The surface that the binder covered was a largely basic face of the FAD assembly factor SdhE from Pseudomonadota, where a helix rich in arginine and lysine, with one exposed tryptophan, ran into a loop carrying more arginine. A separate acidic patch lay at the edge of the site. The binder was a small helical protein of 93 residues. Every structure and every verdict below was computed: each records how a prediction model saw the interface, not what happened at a bench.

Target sequence: MNDDVEIRKLKWRCRRGMRELDQLLERWLDTSWRQSGTADRATFLRLLDSEDDRLWKWFLGHEDAPDAELQSLIERIRTR

Starting binder sequence: PSAEEIRREIRRLMRRMSFRQHFLVNRYAYESMGAGPGLVPSEAEFRRMSEAEQRAVADRLQARFDRTDALEYFEREELEEILAFVRKVLAAQ

The two are predicted to dock like this:
């Protein structure tokens, strides 16, 4: 199955209306999703299922993510 | 009909909906995008909310739907499924 349909829908899920957050999420999706293994993809899907305000606080470093897998992914997204 | 004609009909019908009907349609569309329970409550959770909370949730989902032009993210065949669901929701009132 072609990933293009899945990726288009993930791009919609990345759009939170916060310019910097949207850019970080979309960049990781564009550069990393296709090369990612099952565990990283599952973590990204959990990240995208988080509420916008909480997600933004995590990316700003004002609050830690609830678990190590999410926190590790957030740090990797921030540095790219 | 073209994808754009289907989008226009969906938008036209949704303008006639109550906030509870908007919730049902948005939940359907969000799930079609792959969104999980963290972004959209279940129907059971929604029913347990106060009317004020229900209205706030429905409005929040609709605002994102509009802001993102969500219907642009679906293929024509998916839009036909959404339109059929919209018609079911209206017919059930």
């Amino acid at each position: 199955m072609n990933d293009d349909v899945e990726i288009r829908k993930l791009k919609w899920r990345c759009r939170r209306g916060m310019r910097e957050l949207d850019q970080l999420l979309e960049r990781w999706l564009d550069t990393s999703w296709r090369q990612s293994g099952t565990a990283d993809r599952a973590t990204f899907l959990r990240l995208l299922d988080s509420e916008d305000d909480r997600l933004w606080k995590w990316f700003l470093g004002h609050e830690d993510a609830p678990d190590a897998e999410l926190q590790s992914l957030i740090e990797r997204i921030r540095t790219r | 009909p073209s994808a754009e004609e289907i989008r226009r009909e969906i938008r036209r019908l949704m303008r006639r909906m109550s906030f509870r009907q908007h919730f049902l349609v948005n939940r359907y569309a969000y799930e079609s995008m792959g969104a999980g329970p963290g972004l959209v409550p279940s129907e059971a959770e929604f029913r347990r909310m106060s009317e004020a909370e229900q209205r706030a949730v429905a409005d929040r989902l609709q605002a994102r739907f509009d802001r993102t032009d969500a219907l642009e993210y679906f293929e024509r065949e998916e839009l036909e499924e959404i339109l059929a669901f919209v018609r079911k929701v209206l017919a059930a009132q």

On the target, the helix supplied Arg8, Lys9, Trp12 and Arg13, the loop after it supplied Arg15 and Arg16, and the acidic patch was represented by Asp49. In the starting binder, Tyr30, Met33, Arg64, Thr68, Ala70 and Tyr73 all packed against target Trp12. Glu75 and Glu78 formed salt bridges with the basic helix, both reaching Arg8 and Glu78 also reaching Lys9. The binder loop at residues 34 to 39 ran past Asp49, held mainly by backbone hydrogen bonds from Gly36 and Gly38. This was the first working design.

The first mutant combined G38N, L39Y and T68E. In the working design, the backbone of Gly38 hydrogen-bonded to target Asp49 and Leu39 packed on the same residue. Thr68, on a binder helix, packed on target Trp12 and Arg15 and hydrogen-bonded to both. Together the substitutions were predicted to impair binding severely, and the working design was kept. The model found no dependable placement for the altered binder, so no new contacts could be read. The contacts therefore left the cause open, and none of the three could be singled out.

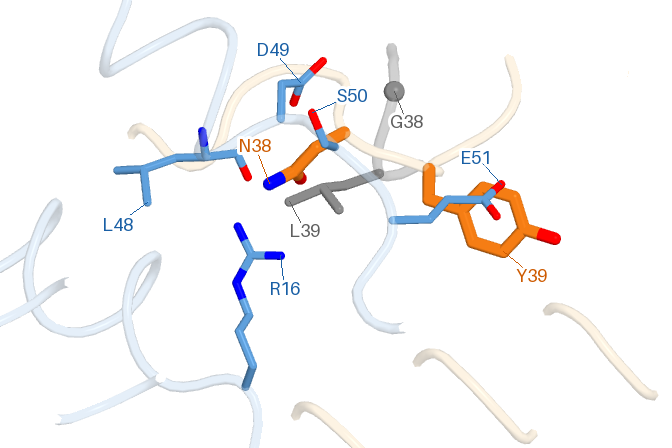
Close-up of L39Y and G38N, with the variant laid onto the earlier design's pose, showing the old side chains in gray, the new ones in orange and target residues Arg16, Leu48, Asp49, Ser50 and Glu51 in blue. Throughout, dashed lines are the polar contacts of just the one model drawn; the text goes by what most predictions agree on, which may be fewer bonds.

The second mutant carried P37L and Y73H. Pro37 made only slight contact with target Asp49. Tyr73 did more: it packed on target Arg8 and Trp12, hydrogen-bonded to Arg15, and used its backbone to bond to Arg8. The pair was predicted to impair binding by a large margin, so neither was adopted. His73 kept the backbone bond and the packing on Trp12 but lost its other contacts, while Arg64 lost its packing on Trp12 and its bond to that residue's backbone. The smaller histidine ring probably covered the basic helix less well, though P37L may have contributed.

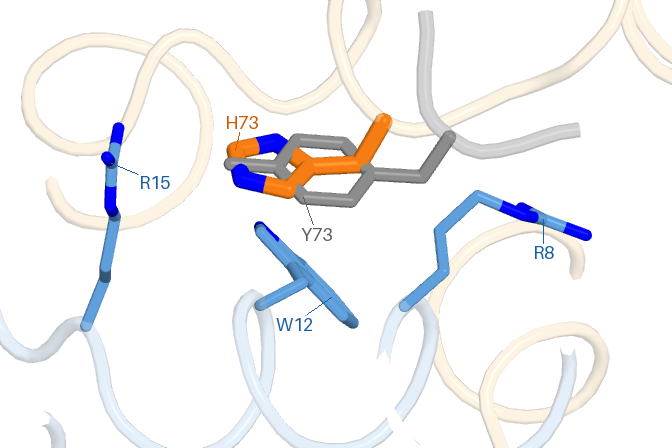
Close-up of Y73H, with target residues Arg8, Trp12 and Arg15.

Next came M33F with Y73R. Met33 packed on target Lys9 and Trp12, and Tyr73 still had the contacts just described. This mutant, too, was predicted to impair binding greatly, and the working design stood. No reliable pose emerged. A plausible reason was charge, since Arg73 would have placed a positive side chain beside target Arg8 and Arg15, but the effect of M33F was not separated from it.

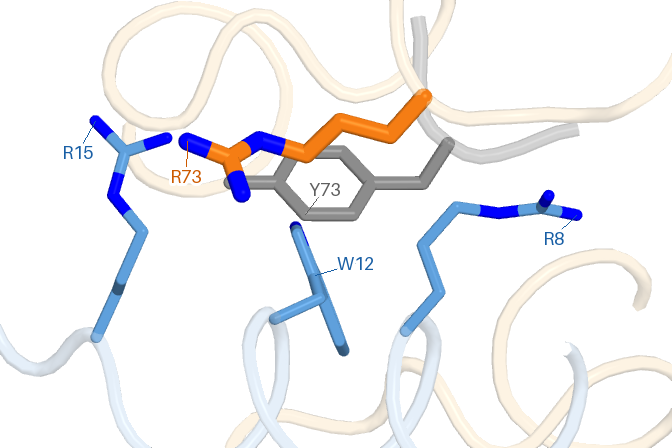
Close-up of Y73R, with the variant laid onto the earlier design's pose and target residues Arg8, Trp12 and Arg15 drawn.

G36R and G38D were then tried together. Both glycines sat in the binder loop, and the backbone of each hydrogen-bonded to target Asp49. The model again expected much weaker binding, and both glycines were retained. Arg36 only grazed Asp49, and Asp38 held no lasting contact with the target. Repulsion between Asp38 and target Asp49 may have helped to push the loop away. Arg36 had the opposite charge to Asp49, yet that did not rescue the contact.

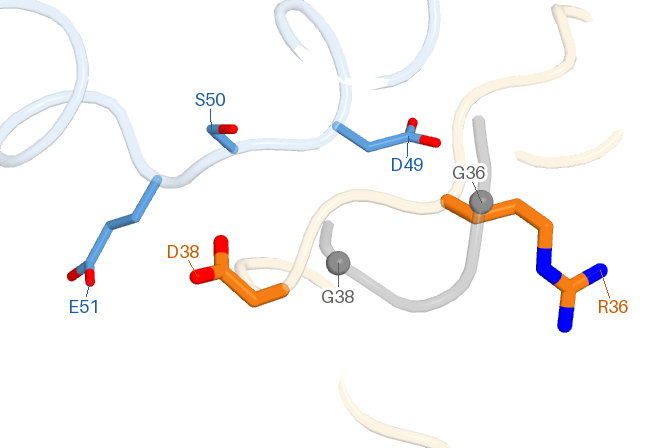
Close-up of G36R and G38D, with target residues Asp49, Ser50 and Glu51.

The fifth mutant returned to G38N and T68E, this time with A35G. Ala35 lightly touched target Arg13 and Asp49, while Gly38 and Thr68 had their original contacts. The combination was predicted to be far worse than the working design, which stayed unchanged. Once more there was no trustworthy pose, so the contacts could not explain the result or assign it to one substitution.

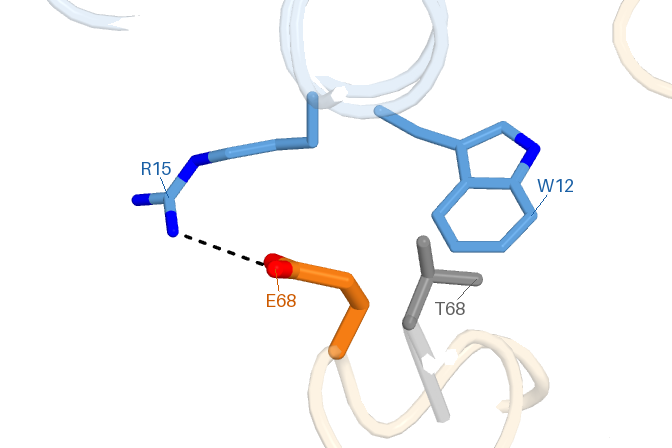
Close-up of T68E, with target residues Trp12 and Arg15.

D69G and A70M followed, in the loop after the Thr68 helix. Asp69 had no steady contact with the target, and Ala70 packed on target Trp12. The pair was predicted to improve binding, and both substitutions entered the working design. Gly69 remained without a steady contact, and Met70 still packed on Trp12. The longer, nonpolar methionine probably offered the tryptophan more surface, although any share due to D69G was not isolated.

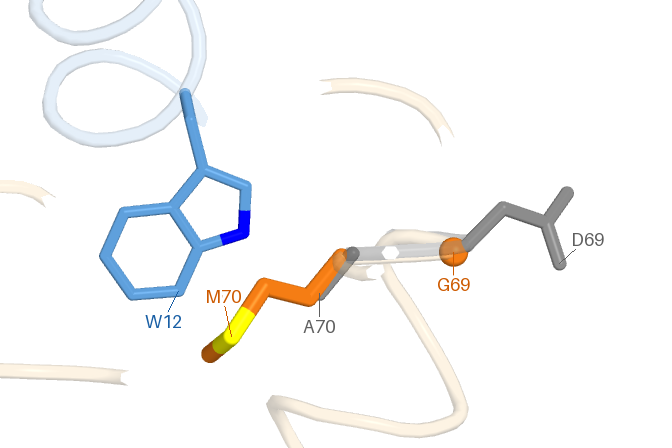
Close-up of A70M and D69G, with target residue Trp12.

On that background, A35G was paired with L39Y. Ala35 made light contact with target Arg13 and Asp49, and Leu39 packed on Asp49. Binding was predicted to improve again, and both substitutions were carried forward. Tyr39 packed on target Asp49 and Glu51 and formed a backbone-to-backbone hydrogen bond with Asp49. Binder Tyr30 also gained a hydrogen bond to Asp49, while Thr68 gave up its packing on Trp12. The larger, partly polar tyrosine likely suited this acidic edge better than leucine; Gly35 kept the same light contacts, and its share was unclear.

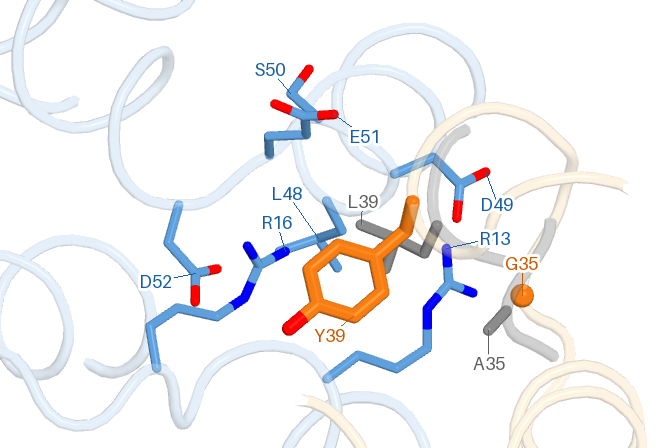
Close-up of L39Y and A35G, with target residues Arg13, Arg16, Leu48, Asp49, Ser50, Glu51 and Asp52.

G38R, E45L and D66E were tested next. In the updated working design, Gly38 only brushed target Asp49 and Glu51, and neither Glu45 nor Asp66 had a steady target contact. The triple mutant was predicted to impair binding strongly and was set aside. Yet Arg38 packed on Asp49 and made a backbone hydrogen bond to it, and Thr68 regained its packing on Trp12. Tyr39, however, lost its packing on Asp49. The bulky arginine may have displaced its neighbor, but the contacts did not fully account for so large a drop.

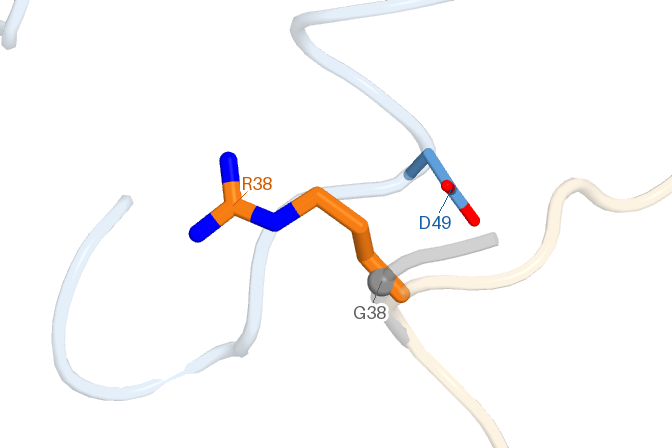
Close-up of G38R, with target residue Asp49.

R64E and E75A changed two charged positions. The side chain of Arg64 hydrogen-bonded to the backbone of target Trp12, Arg13 and Arg15 and packed on Trp12, despite sitting near the like-charged Arg16. Glu75 packed on target Arg8 and formed a salt bridge with it. The mutant was predicted to bind much less well, and the working design was unchanged. Glu64 made no steady contact, and Ala75 barely met Arg8. Losing the long arginine's bonds and the Glu75 salt bridge plausibly explained the result, though not how much each loss mattered.

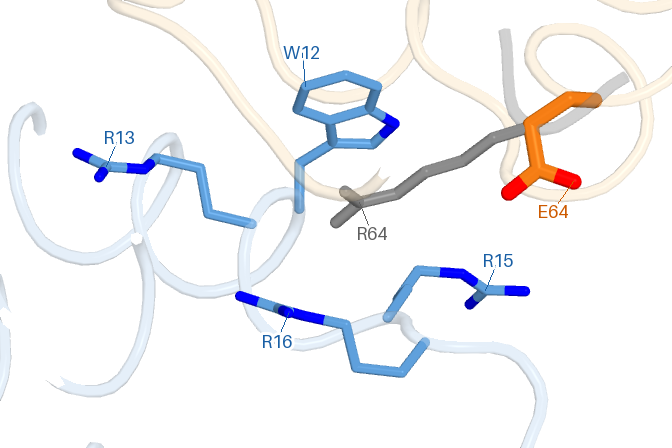
Close-up of R64E, with target residues Trp12, Arg13, Arg15 and Arg16.

S32Y and P37N were combined next. The backbone of Ser32 hydrogen-bonded to target Lys9, and Pro37 lightly touched Asp49. A severe loss of binding was predicted, and neither substitution was kept. Tyr32 preserved the backbone bond, and Asn37 spread faint contacts from target Arg13 to Asp52. Meanwhile Tyr30 and Gly36 lost their hydrogen bonds to Asp49, and Tyr39 lost its packing there. The much larger side chain at position 32 may have shifted the binder, but P37N could equally have disturbed the loop.

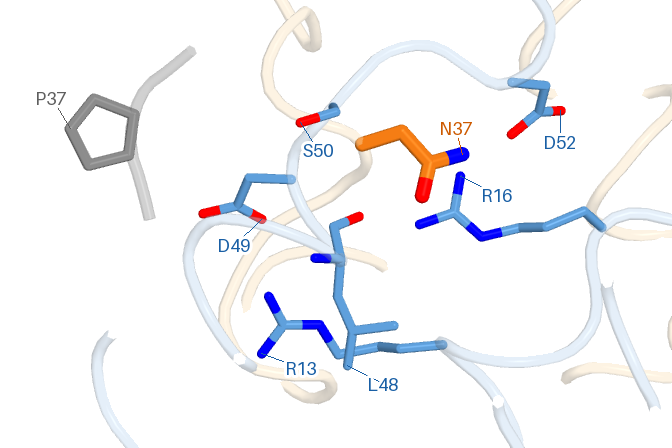
Close-up of P37N, with the old binder laid onto the new pose and target residues Arg13, Arg16, Leu48, Asp49, Ser50 and Asp52 drawn.

G38N and T68E then came back with A52E, on a background that now held Gly35, Tyr39, Gly69 and Met70. Gly38 touched target Asp49 and Glu51 lightly, Ala52 touched nothing steadily, and Thr68 hydrogen-bonded to Trp12 and Arg15 while packing on Arg15. This time the trio was predicted to improve binding, and all three substitutions joined the working design. Asn38 hydrogen-bonded to Asp49 through both backbone and side chain. Glu68 packed on Trp12 and Arg15, formed a salt bridge with Arg15 and bonded to the backbone of Gly17, even with the like-charged Asp22 nearby. Tyr39 gained a further backbone bond to Asp49, and Tyr73 lost its bond to Arg15. Glu68's negative charge probably suited the basic loop. Since G38N and T68E had done badly on earlier backgrounds, their benefit seemed to depend on context; Glu52 made no steady contact, and its part was unknown.

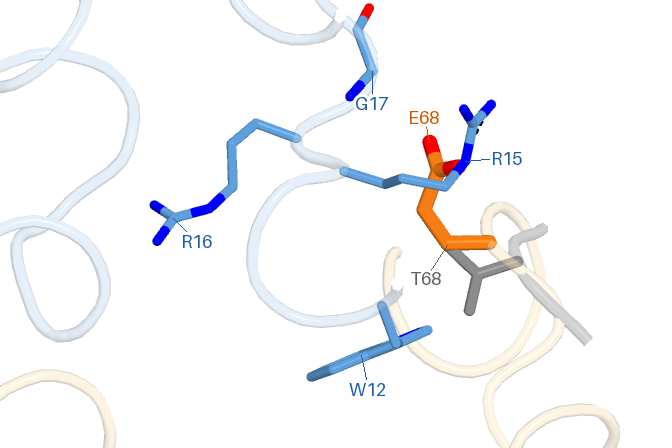
Close-up of T68E, with target residues Trp12, Arg15, Arg16 and Gly17.

S32H and E68M were tried on this newer background. Ser32 still offered its backbone bond to target Lys9, and Glu68 had the contacts just listed. The pair was predicted to impair binding heavily, so Ser32 and Glu68 remained. Met68 packed on target Trp12, Arg15 and Gly17 and made a backbone bond to Trp12, and His32 kept the bond to Lys9. The hydrogen bonds from Tyr30 and Asn38 to Asp49 disappeared. An uncharged methionine could not replace the salt bridge to Arg15, a likely part of the loss, with S32H not excluded.

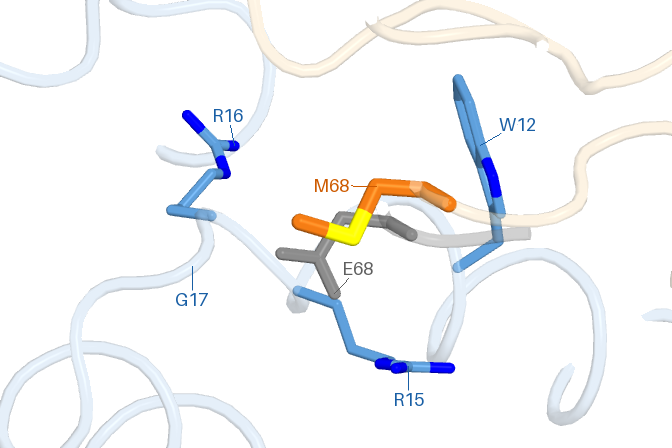
Close-up of E68M, with target residues Trp12, Arg15, Arg16 and Gly17.

M33V, R67S and E68Y followed. Met33 now packed on target Lys9, Trp12 and Arg13, the side chain of Arg67 hydrogen-bonded to the backbone of Arg16, and Glu68 held its salt bridge. The prediction was of greatly weakened binding, and the working design was retained. No firm pose was found. The substitutions put at risk nonpolar packing, a hydrogen bond and a salt bridge all at once, so the damage could not be apportioned.

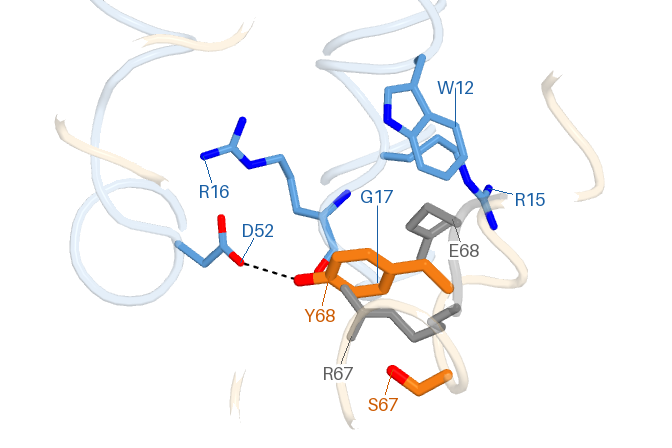
Close-up of E68Y and R67S, with target residues Trp12, Arg15, Arg16, Gly17 and Asp52.

The next mutant joined P37R, Y39H and M70F. Pro37 lightly touched target Asp49, and Met70 packed on Trp12. Tyr39 packed on Asp49 and Glu51, made backbone bonds to Asp49 and hydrogen-bonded to Asp52. Together the substitutions were predicted to impair binding badly, and none was adopted. Without a credible pose, the contacts did not show which change mattered most; the smaller histidine may have served the acidic edge less well than tyrosine.

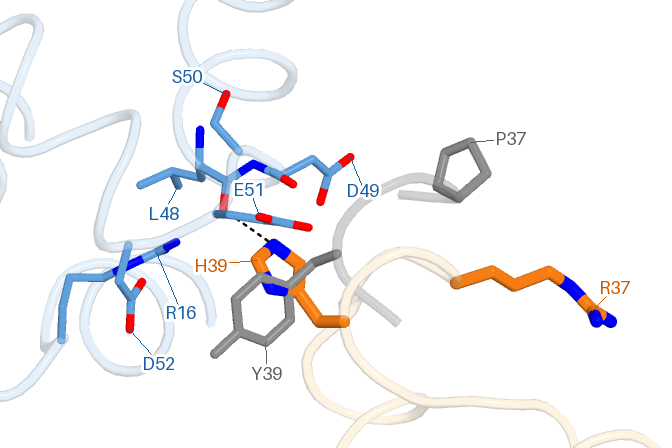
Close-up of Y39H and P37R, with target residues Arg16, Leu48, Asp49, Ser50, Glu51 and Asp52.

G35P and Y39L were then made together. Gly35 lightly touched target Arg13 and Asp49, and Tyr39 had the same broad set of contacts. Binding was again predicted to suffer greatly, and the working design held. Pro35 kept the light contacts, but Leu39 merely skimmed Arg16 and Leu48. Tyr30 lost its bond to Asp49, Met33 its packing on Arg13, and Arg67 its bond to Arg16, although Tyr73 regained one to Arg15. Leucine's nonpolar side chain could not replace tyrosine's hydrogen bond to Asp52, which may explain part of the decline.

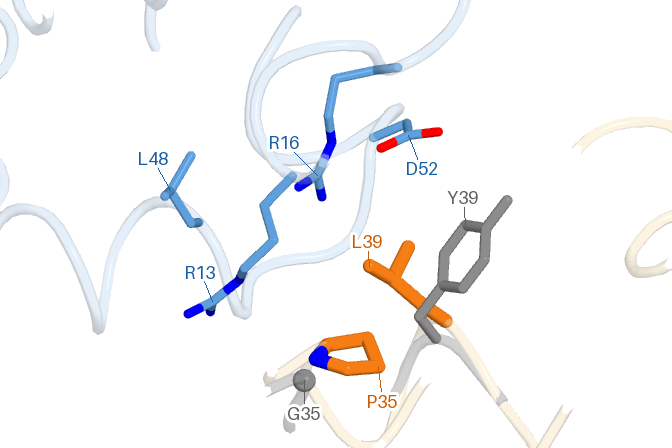
Close-up of Y39L and G35P, with the old binder laid onto the new pose and target residues Arg13, Arg16, Leu48 and Asp52 drawn.

The last mutant combined G35A, G36A and R64Q. Gly35 made its light contacts, the backbone of Gly36 bonded to target Asp49, and Arg64 bonded to the backbone of Trp12, Arg13 and Arg15 while packing on Trp12. It was predicted to impair binding by a wide margin, and all three original residues stayed. The model could not place the binder with assurance. The shorter, uncharged glutamine probably could not match arginine's reach, but the two alanines may also have mattered.

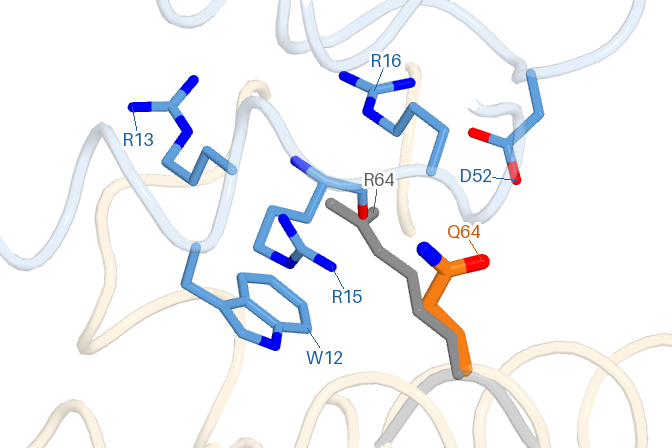
Close-up of R64Q, with the variant laid onto the earlier design's pose and target residues Trp12, Arg13, Arg15, Arg16 and Asp52 drawn.

The best design was therefore the one reached with G38N, A52E and T68E, which also carried A35G, L39Y, D69G and A70M. It was predicted to bind far better than the starting binder, with a confidently modelled interface.

Final binder sequence: PSAEEIRREIRRLMRRMSFRQHFLVNRYAYESMGGGPNYVPSEAEFRRMSEEEQRAVADRLQARFDREGMLEYFEREELEEILAFVRKVLAAQ

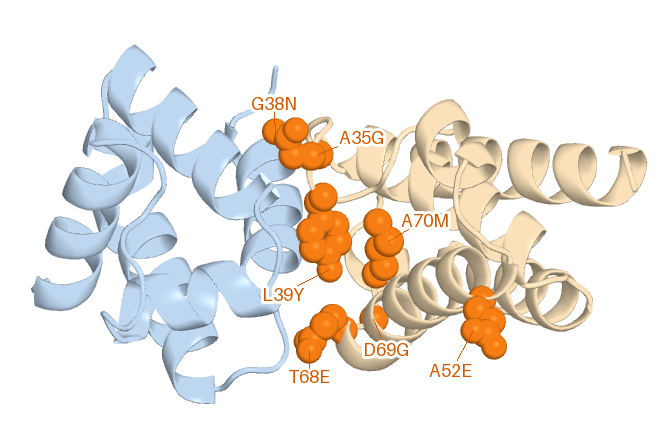
The whole final complex, with the target in pale blue, the binder in pale orange and the side chains that differ from the start shown as orange spheres.

For this target, the predictions favored a binder that surrounded Trp12, answered the basic helix and loop with acidic side chains, and held the acidic edge through hydrogen bonds. Around Trp12, they favored nonpolar or aromatic side chains at binder positions 30, 33, 70 and 73. Met33 and Tyr73 were never replaced without a large predicted loss, though always alongside another change. Arginine at 64 was favored for its bonds to the target backbone; glutamate and glutamine there both accompanied large losses.

Acidic residues suited positions 68, 75 and 78, facing Arg15, Arg8 and Lys9. Glu68 was favored only on the later background, where methionine and tyrosine fared badly in combination. Near Asp49, the predictions favored glycine at 36, asparagine at 38 and tyrosine at 39, with Gly35 and Pro37 left in place. They advised against aspartate or arginine at 38, and against bulky replacements for Ser32, with the caution that these too were tested only in company. The same substitution could fail on one background and help on another, so the predictions favored judging this loop and the Glu68 helix together.